Our target is a LysR family substrate-binding domain-containing protein from Microbacteriaceae, and the sequence here may represent just one domain of it. The site is an extended loop and a neighboring helical stretch, with a mix of hydrophobic and acidic side chains. We approach it with a 90-residue minibinder. The structures are all models, and every effect on binding comes from a calculation on the interface rather than from an experiment.

Here is the target: MDVERFTIAFVTGVTLTRWTSAWQERHASVPLGFLPTFEDDQLAALLTREADIAFVRLPVESEGLSVIPLYVEQPMVVAQKGHAIEATDAVTLADLDGELRVDENLSPADAVELVAAAGGIVLLPQSVARLAARKDVVARPVTDAAETRIALVWRADDTTPEIEEFVGIVRGRTANSSRSVQPEPVAPKKAPPKPAVKKAKPITGRTRPRKPRRR

And here is the starting binder: MKRLTFEGIPLRPGSKPSPKTHLIVEFTESPQGIQVYMKIEAGNLSMSSDKVITNEEELKKQLDNVYLEPEIKEEIIKEFKKELEKLLSR

Folding the sequences together gives this model.
């Protein structure tokens, strides 16, 4: 029998190490799989069962899914070095009024490349801005821009013991505690099960589908 | 609507003009002033802004958001003043 993986999908900017290290220490016999996703196609791997669980940037179509909101991401504006934002610690949306904004359909890397070359701005979550960082741009918080939130999601009708264990790790349960020390989510009406995903996009360029489960 | 097009513009001070880099500026009358649409194209990449501008000082501040050669900036201001005068004379 081929070795089954526990596969975690994750959107650009999410860092998994703090949780996957805990998993590997506690469950060394269950290998982890990792599937990076992009914001326009965060749920496809979950819906096709290529991933067991996903870190997503809200909002997502959550019908049929269990959703646990995790953390908020600081919105950042990115501009050329020398732009007026460089002289500040933070800005407001009003400070950015009239700036040329990169086409919203560009990848973060392409957007930052255009900003570096031509000026103007792009707004990105802090984690994404850090991944796209270059020596010829600067990033500053935008204090009144809409925040984004990272959430953990899985198929509501397929909550396995492995999923429950990983959820426990993410919620701050530790190996030295026999029960969760993390409070229950305050009012995650979306964290409980049952949102259905409206549609899955095909995953293009995939080289490791879960279906042949032969890793 | 009045449109200006500048081809082969440099993107940074001192950089060479690029034949694939264009600036488009459009002036459209609106109830509150002149709607100024600016678009920079660099190959298949683009960035733009669209803002209602009511006076020359506001326009100059808008134009400072990207690098523009002084000659280009002056031409944009000149056209804006013409469009604003038409609006105010109504």
């Amino acid at each position: 029998m081929d070795v089954e993986r526990f596969t975690i999908a994750f959107v650009t900017g999410v860092t998994l190490t703090r949780w996957t290290s805990a998993w590997q220490e506690r469950h060394a016999s269950v290998p982890l799989g990792f599937l990076p996703t992009f914001e326009d196609d965060q749920l496809a791997a979950l819906l096709t069962r290529e991933a067991d669980i996903a870190f997503v940037r809200l909002p997502v179509e959550s019908e049929g899914l269990s959703v646990i909101p995790l953390y908020v991401e600081q919105p950042m504006v990115v501009a050329q070095k020398g732009h007026a934002i460089e002289a500040t610690d933070a800005v407001t949306l009003a400070d950015l009024d009239g700036e040329l904004r990169v086409d919203e359909n560009l990848s973060p890397a392409d957007a930052v490349e255009l900003v570096a070359a031509a000026g103007g701005i792009v707004l990105l979550p802090q984690s994404v801005a850090r991944l796209a960082a270059r020596k010829d741009v600067v990033a500053r918080p935008v204090t009144d821009a809409a925040e984004t939130r990272i959430a953990l999601v899985w198929r509501a009708d397929d909550t396995t013991p492995e999923i429950e264990e990983f959820v426990g790790i993410v919620r701050g349960r530790t190996a030295n505690s026999s029960r969760s020390v993390q409070p229950e989510p305050v009012a995650p009406k979306k964290a409980p099960p049952k949102p259905a995903v409206k549609k899955a996009k095909p995953i293009t360029g995939r080289t490791r589908p879960r279906k042949p489960r032969r890793r | 609507m009045k449109r200006l097009t500048f081809e082969g513009i440099p993107l940074r001070p001192g950089s060479k003009p690029s034949p694939k880099t264009h600036l488009i500026v459009e002036f459209t009358e609106s109830p509150q002033g002149i709607q100024v649409y600016m678009k920079i194209e660099a190959g298949n990449l683009s960035m733009s802004s669209d803002k209602v501008i009511t006076n020359e000082e506001e326009l100059k501040k808008q134009l400072d958001n990207v690098y523009l050669e002084p000659e280009i900036k002056e031409e944009i201001i000149k056209e804006f003043k013409k469009e604003l005068e038409k609006l105010l004379s109504r």

The binder lays its fourth strand along the target loop, with Ser46 and Ser48 making backbone hydrogen bonds to target Asp103 and Arg101. Binder Ile40, Met47, Ser49 and Val66 gather around target Leu100. To one side, the binder's first helix meets target Gly98 and Glu99; elsewhere, binder Leu11 rests against target Ala117 and Ala118.

We begin in the fourth strand with p.Met47Phe. Computed binding goes down sharply. The methionine lies among target Leu100, Val102, Leu114, Val115, Gly119 and Gly120, whereas with phenylalanine the binder cannot be placed reliably. A flexible chain can adapt to this hydrophobic patch, and a rigid ring probably cannot. Methionine stays.

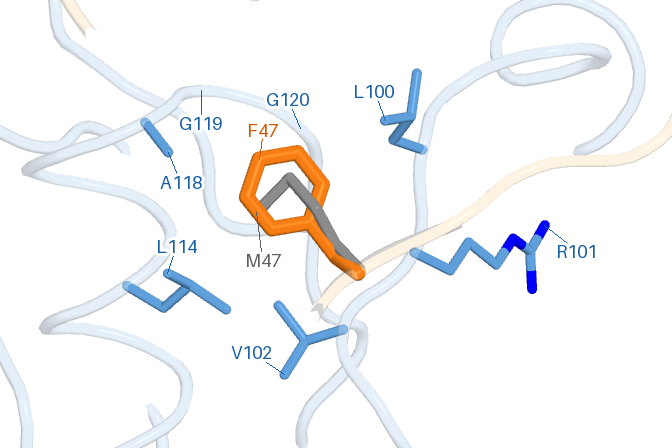
Binder p.Met47Phe is overlaid on the earlier pose near target Leu100, Val102 and Leu114, with the old side chain gray, the new one orange and target residues blue. These views use one predicted model apiece and draw its polar contacts as dashes; only those that persist from model to model count as bonds in the text.

Next door, p.Ser46Pro is predicted to weaken binding. The backbone hydrogen bond to target Asp103 survives, the proline also touches that residue, and binder Arg12 gains a hydrogen bond to the backbone of target Ala116. However, binder Leu11 loses target Ala117, and binder Met47 loses target Val115. The constrained proline may shift how the binder sits, so we keep serine.

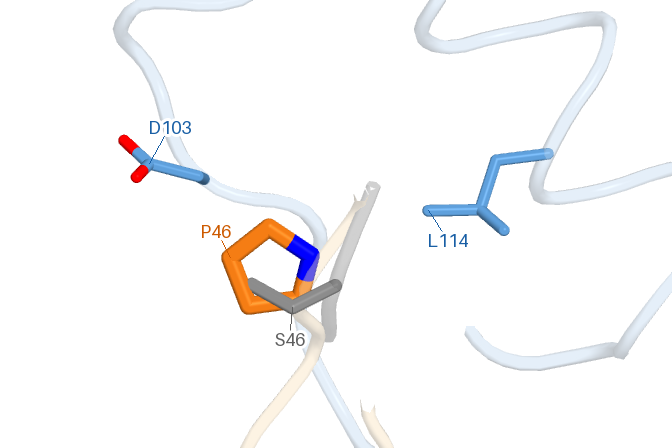
Binder p.Ser46Pro is shown with target Asp103 and Leu114.

The loop replacement p.Arg12Leu ranks lower than the starting design. Arginine only grazes target Ala116 and Ala117, and leucine settles against Ala117. But the same Leu11 and Met47 contacts disappear as with the proline, suggesting that the local gain costs some fit elsewhere. The starting design remains the best design so far.

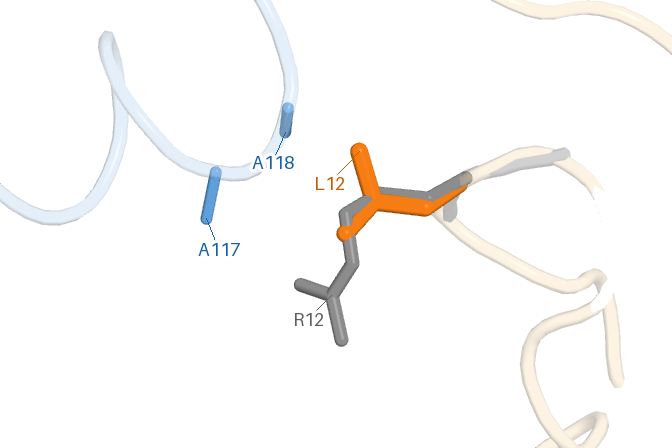
Binder p.Arg12Leu is shown near target Ala117 and Ala118, with the old binder overlaid on the new pose.

Now take p.Phe6Ile, p.Ser49Ala and p.Gln62Phe together. The combination is predicted to be neutral. Position 6, in the first strand, has no persistent target contact either way, and alanine at 49 meets target Leu100 just as serine does. In the first helix, Phe62 stays against target Gly98 but loses glutamine's hydrogen bond to its backbone, while binder Arg12 gains one to target Ala116. These effects may offset each other, and none of the replacements is kept.

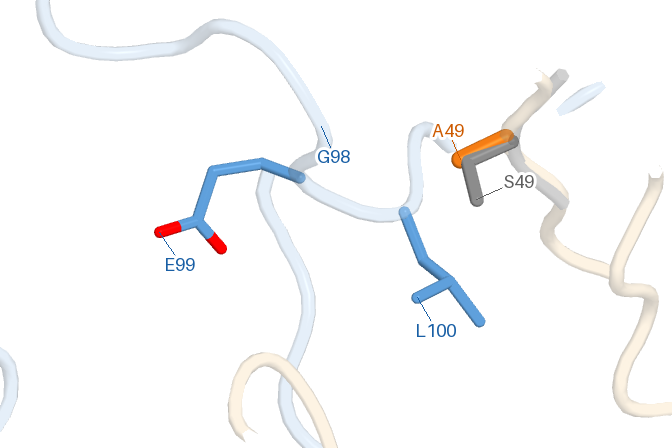
Binder p.Ser49Ala is shown with target Gly98, Glu99 and Leu100.

The next variant combines p.Met47Ala, p.Asn65Lys and p.Glu75Lys, and computed binding goes up. Alanine at 47 retains only target Leu100 and Val102. In the first helix, Lys65 gives up asparagine's hydrogen bond to the target Gly98 backbone but lies against Gly98 and Glu99, forming a salt bridge with the latter. Position 75, in the second helix, makes no lasting contact before or after. The charge pair is an attractive explanation, though we cannot separate the contributions. All three go forward in the best design so far.

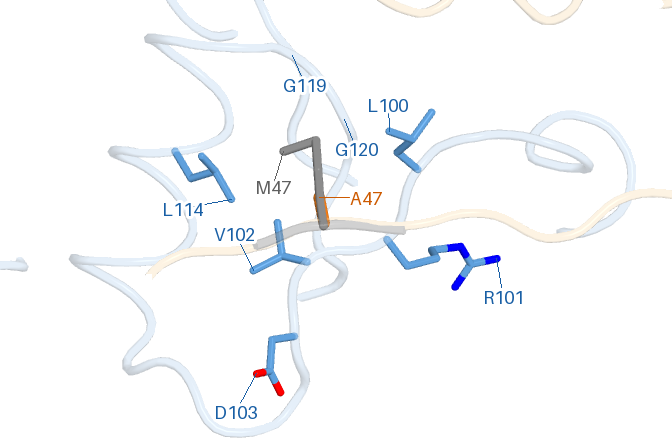
Binder p.Met47Ala is shown with target Leu100, Val102 and Leu114.

On that background, p.Ser49Pro is predicted to destabilize the complex severely. Serine sits against target Leu100, but the proline variant has no dependable binding arrangement. Since alanine was accommodated here earlier, losing the hydroxyl is an unlikely cause. Proline lacks a backbone NH and restricts the chain, which may distort the pairing strand. Serine is retained.

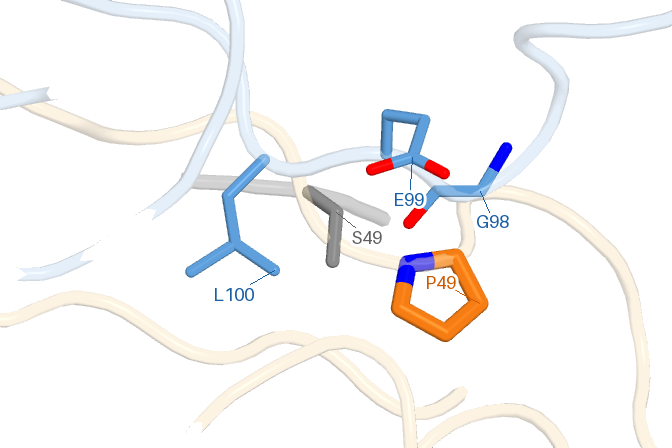
Binder p.Ser49Pro is overlaid on the earlier pose beside target Gly98, Glu99 and Leu100.

With p.Lys65Ala, the design ranks far lower. Alanine cannot form lysine's salt bridge to target Glu99, and the model no longer settles on a trustworthy complex. The original asparagine supported a complex without a charge, so I infer that this position benefits from a polar side chain able to reach the target loop. We keep lysine.

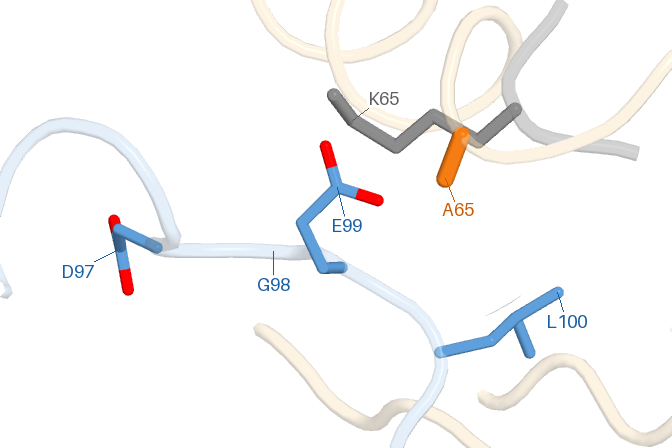
Binder p.Lys65Ala is shown with target Asp97, Gly98, Glu99 and Leu100.

Consider p.Arg12Tyr, p.Ala47Ser and p.Lys65Pro in one variant. Together they are predicted to be strongly deleterious, leaving the binder's placement uncertain. In the best design so far, Arg12 hydrogen-bonds to the target Ala116 backbone and touches Ala117, while Ala47 faces target Leu100 and Val102. The variant swaps that arginine for a ring, brings a hydroxyl to a hydrophobic patch and trades the Glu99 salt bridge for a proline in a helix. Any of these could contribute, and all are dropped.

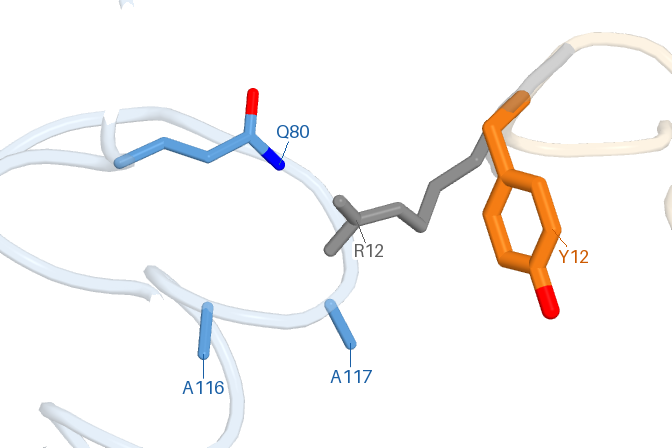
Binder p.Arg12Tyr is overlaid on the earlier pose near target Gln80, Ala116 and Ala117.

For p.Arg12Lys with p.Glu26Ser, computed binding is essentially unchanged. Lysine loses the hydrogen bond to target Ala116 and only brushes Gln80, Ala116 and Ala117. Position 26, in the second strand, has no stable target contact in either form. Arginine's hydrogen bond therefore looks dispensable, at least in this pairing. Neither replacement is adopted.

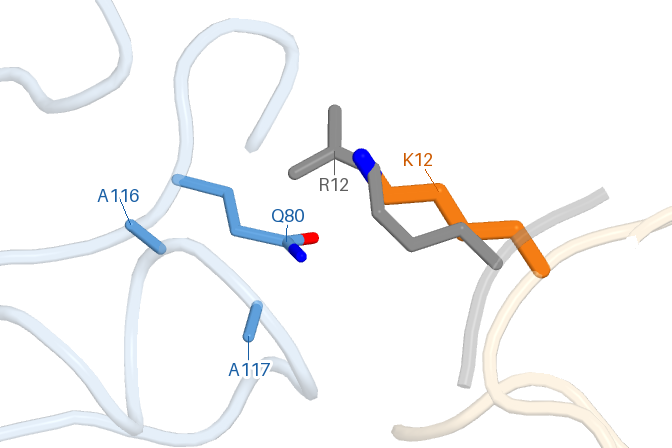
Binder p.Arg12Lys is shown with target Gln80, Ala116 and Ala117.

The trio p.Leu11Ser, p.Ser46Asn and p.Gln62Glu is predicted to weaken binding greatly. No reliable complex emerges, so we reason from the old contacts. Serine offers less hydrophobic surface to target Ala117 and Ala118, and asparagine alters the position paired with target Asp103. Glutamate cannot donate glutamine's hydrogen bond to the target Gly98 backbone, and it brings negative charge toward an acidic loop. We cannot assign the loss to any one of them, and we set the variant aside.

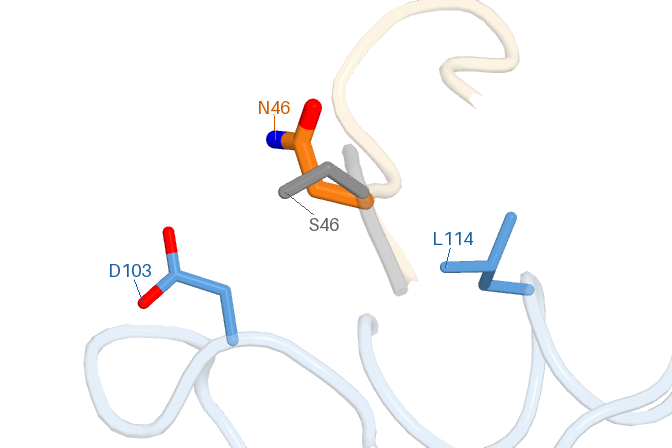
Binder p.Ser46Asn is overlaid on the earlier pose near target Asp103 and Leu114.

In the loop after the first helix, p.Val66Ile is predicted to be beneficial. Both side chains contact target Leu100, and binder Arg12 actually loses its contact with target Ala117. The contacts alone do not explain the gain, although isoleucine's extra carbon may fill the space beside Leu100 more snugly. This becomes the best design so far.

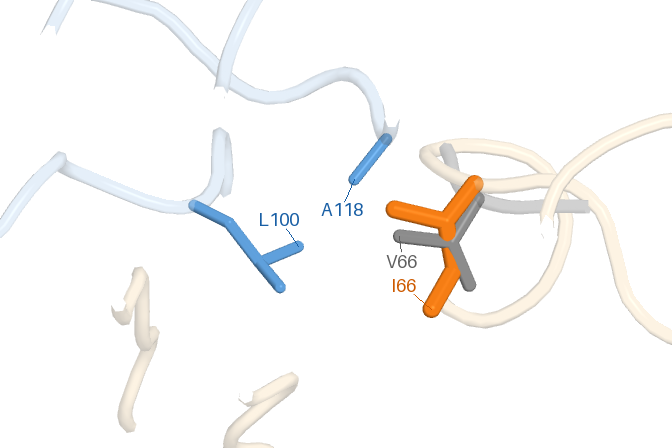
Binder p.Val66Ile is shown with target Leu100 and Ala118.

When we apply p.Leu11Ala, p.Ser48Asn and p.Lys65Leu, computed binding goes down steeply, and the binder's position is unresolved. Alanine shortens the side chain facing target Ala117 and Ala118, asparagine changes the strand residue paired with target Arg101, and leucine cannot make the salt bridge to target Glu99. Losing Lys65 is a plausible cause, given the earlier alanine result, but it is not isolated here. None of these is carried forward.

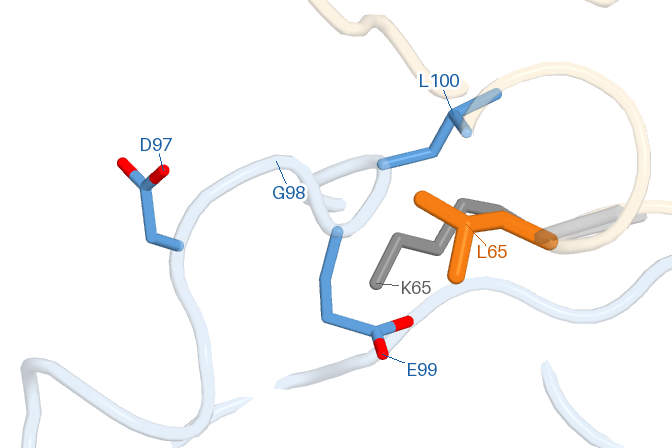
Binder p.Lys65Leu is overlaid on the earlier pose beside target Asp97, Gly98, Glu99 and Leu100.

Back in the fourth strand, p.Leu45Lys is predicted to strengthen binding. In the best design so far, leucine lies against target Leu106, Asp110 and Leu114. Lysine preserves those contacts and adds salt bridges to Asp110 and Glu113. Its hydrocarbon stem seems to do leucine's job while its charged tip engages the acidic helix. We carry it forward.

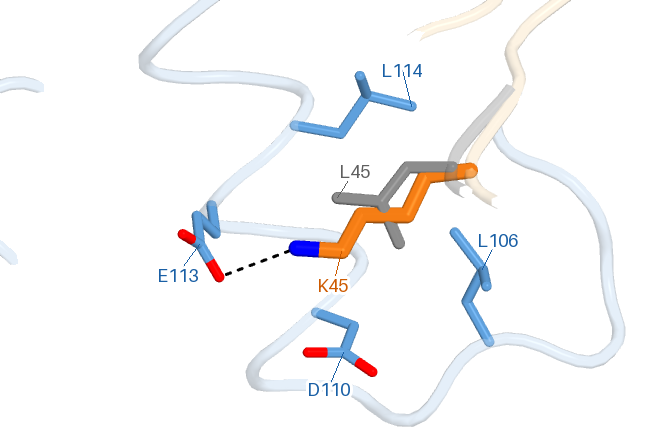
Binder p.Leu45Lys is shown with target Leu106, Asp110, Glu113 and Leu114.

The pair p.Lys20Glu and p.Ala42Val ranks higher than the best design so far. In the third strand, alanine at 42 hardly reaches target Leu114, whereas valine makes a firm hydrophobic contact. Loop position 20 has no consistent target contact with either residue. Valine is the more evident explanation, but an indirect effect of the charge reversal remains possible. Both are kept.

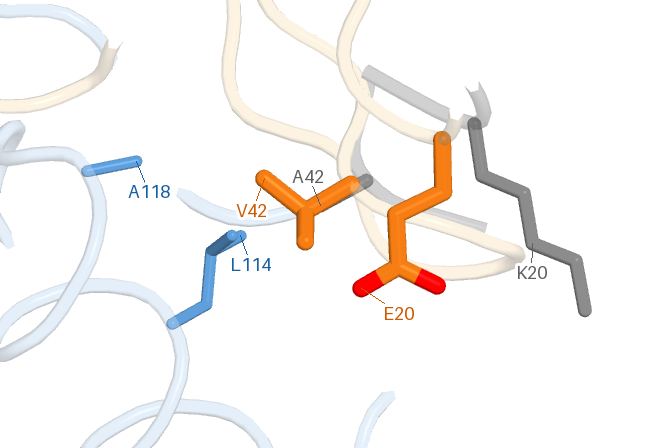
Binder p.Ala42Val and p.Lys20Glu are shown, with target Leu114 and Ala118 drawn.

Together, p.Met38Phe, p.Ser46Thr and p.Ala47Ile are predicted to destabilize the complex. In the third strand, position 38 loses its faint contact with target Leu100, while Thr46 preserves the backbone bond to target Asp103. Isoleucine at 47 reaches beyond target Leu100 and Val102 to Arg101, Leu114 and Gly120. Touching more of the target does not guarantee a better fit; crowding is possible, but the cause is not isolated. We discard the set.

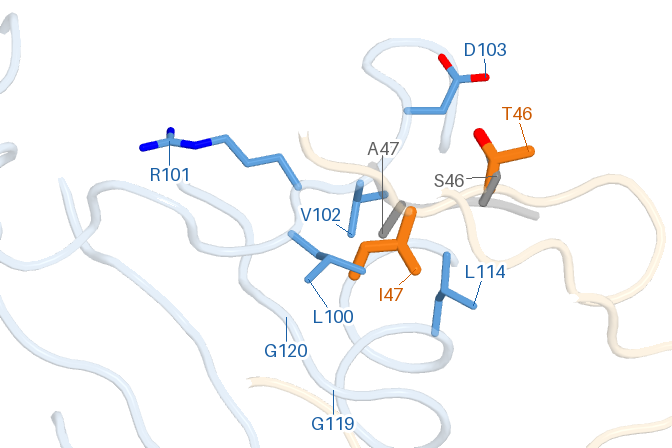
Binder p.Ala47Ile and p.Ser46Thr are shown with target Leu100, Arg101, Val102, Asp103 and Leu114.

With p.Lys45Tyr, computed binding goes down. Tyrosine still covers target Leu106, Asp110 and Leu114 and hydrogen-bonds to Asp110, but the salt bridges to Asp110 and Glu113 are gone. Both leucine and tyrosine rank below lysine here, which points to positive charge as the useful feature. Lysine stays.

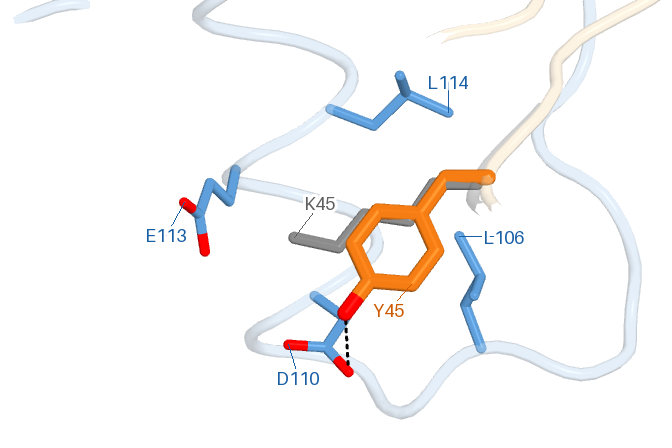
Binder p.Lys45Tyr is shown with target Leu106, Asp110, Glu113 and Leu114.

The best design overall thus carries p.Lys20Glu, p.Ala42Val, p.Leu45Lys, p.Met47Ala, p.Asn65Lys, p.Val66Ile and p.Glu75Lys. It ranks far higher than the start and its interface is confidently modelled, though whether it really binds is unknown.

Its sequence is: MKRLTFEGIPLRPGSKPSPETHLIVEFTESPQGIQVYMKIEVGNKSASSDKVITNEEELKKQLDKIYLEPEIKEKIIKEFKKELEKLLSR

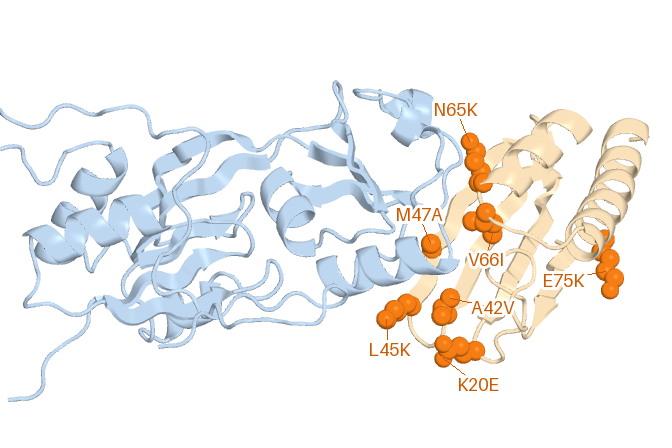
The whole final complex shows the target in pale blue and the binder in pale orange, with side chains that differ from the start as orange spheres.

So what does this target want? The predictions favor a binder strand whose positions 46 and 48 pair with the backbone of target Asp103 and Arg101, surrounded by modest aliphatic side chains. Binder Ile40, Ala47 and Ile66 join Ser49 around target Leu100, Val42 meets target Leu114, and Leu11 covers target Ala117 and Ala118. Of these hydrophobic choices, isoleucine at 66 has the most direct support.

Around that core, the predictions favor positive charge facing the target's acids: binder Lys45 toward Asp110 and Glu113, Lys65 toward Glu99, and the unvaried Lys51 toward Asp97. The backbone hydrogen bonds from binder Arg12 and Gln62 appear more negotiable. The predictions disfavor proline at 46 or 49, phenylalanine at 47, leucine at 12, and giving up the lysine at 45 or 65 for an uncharged side chain.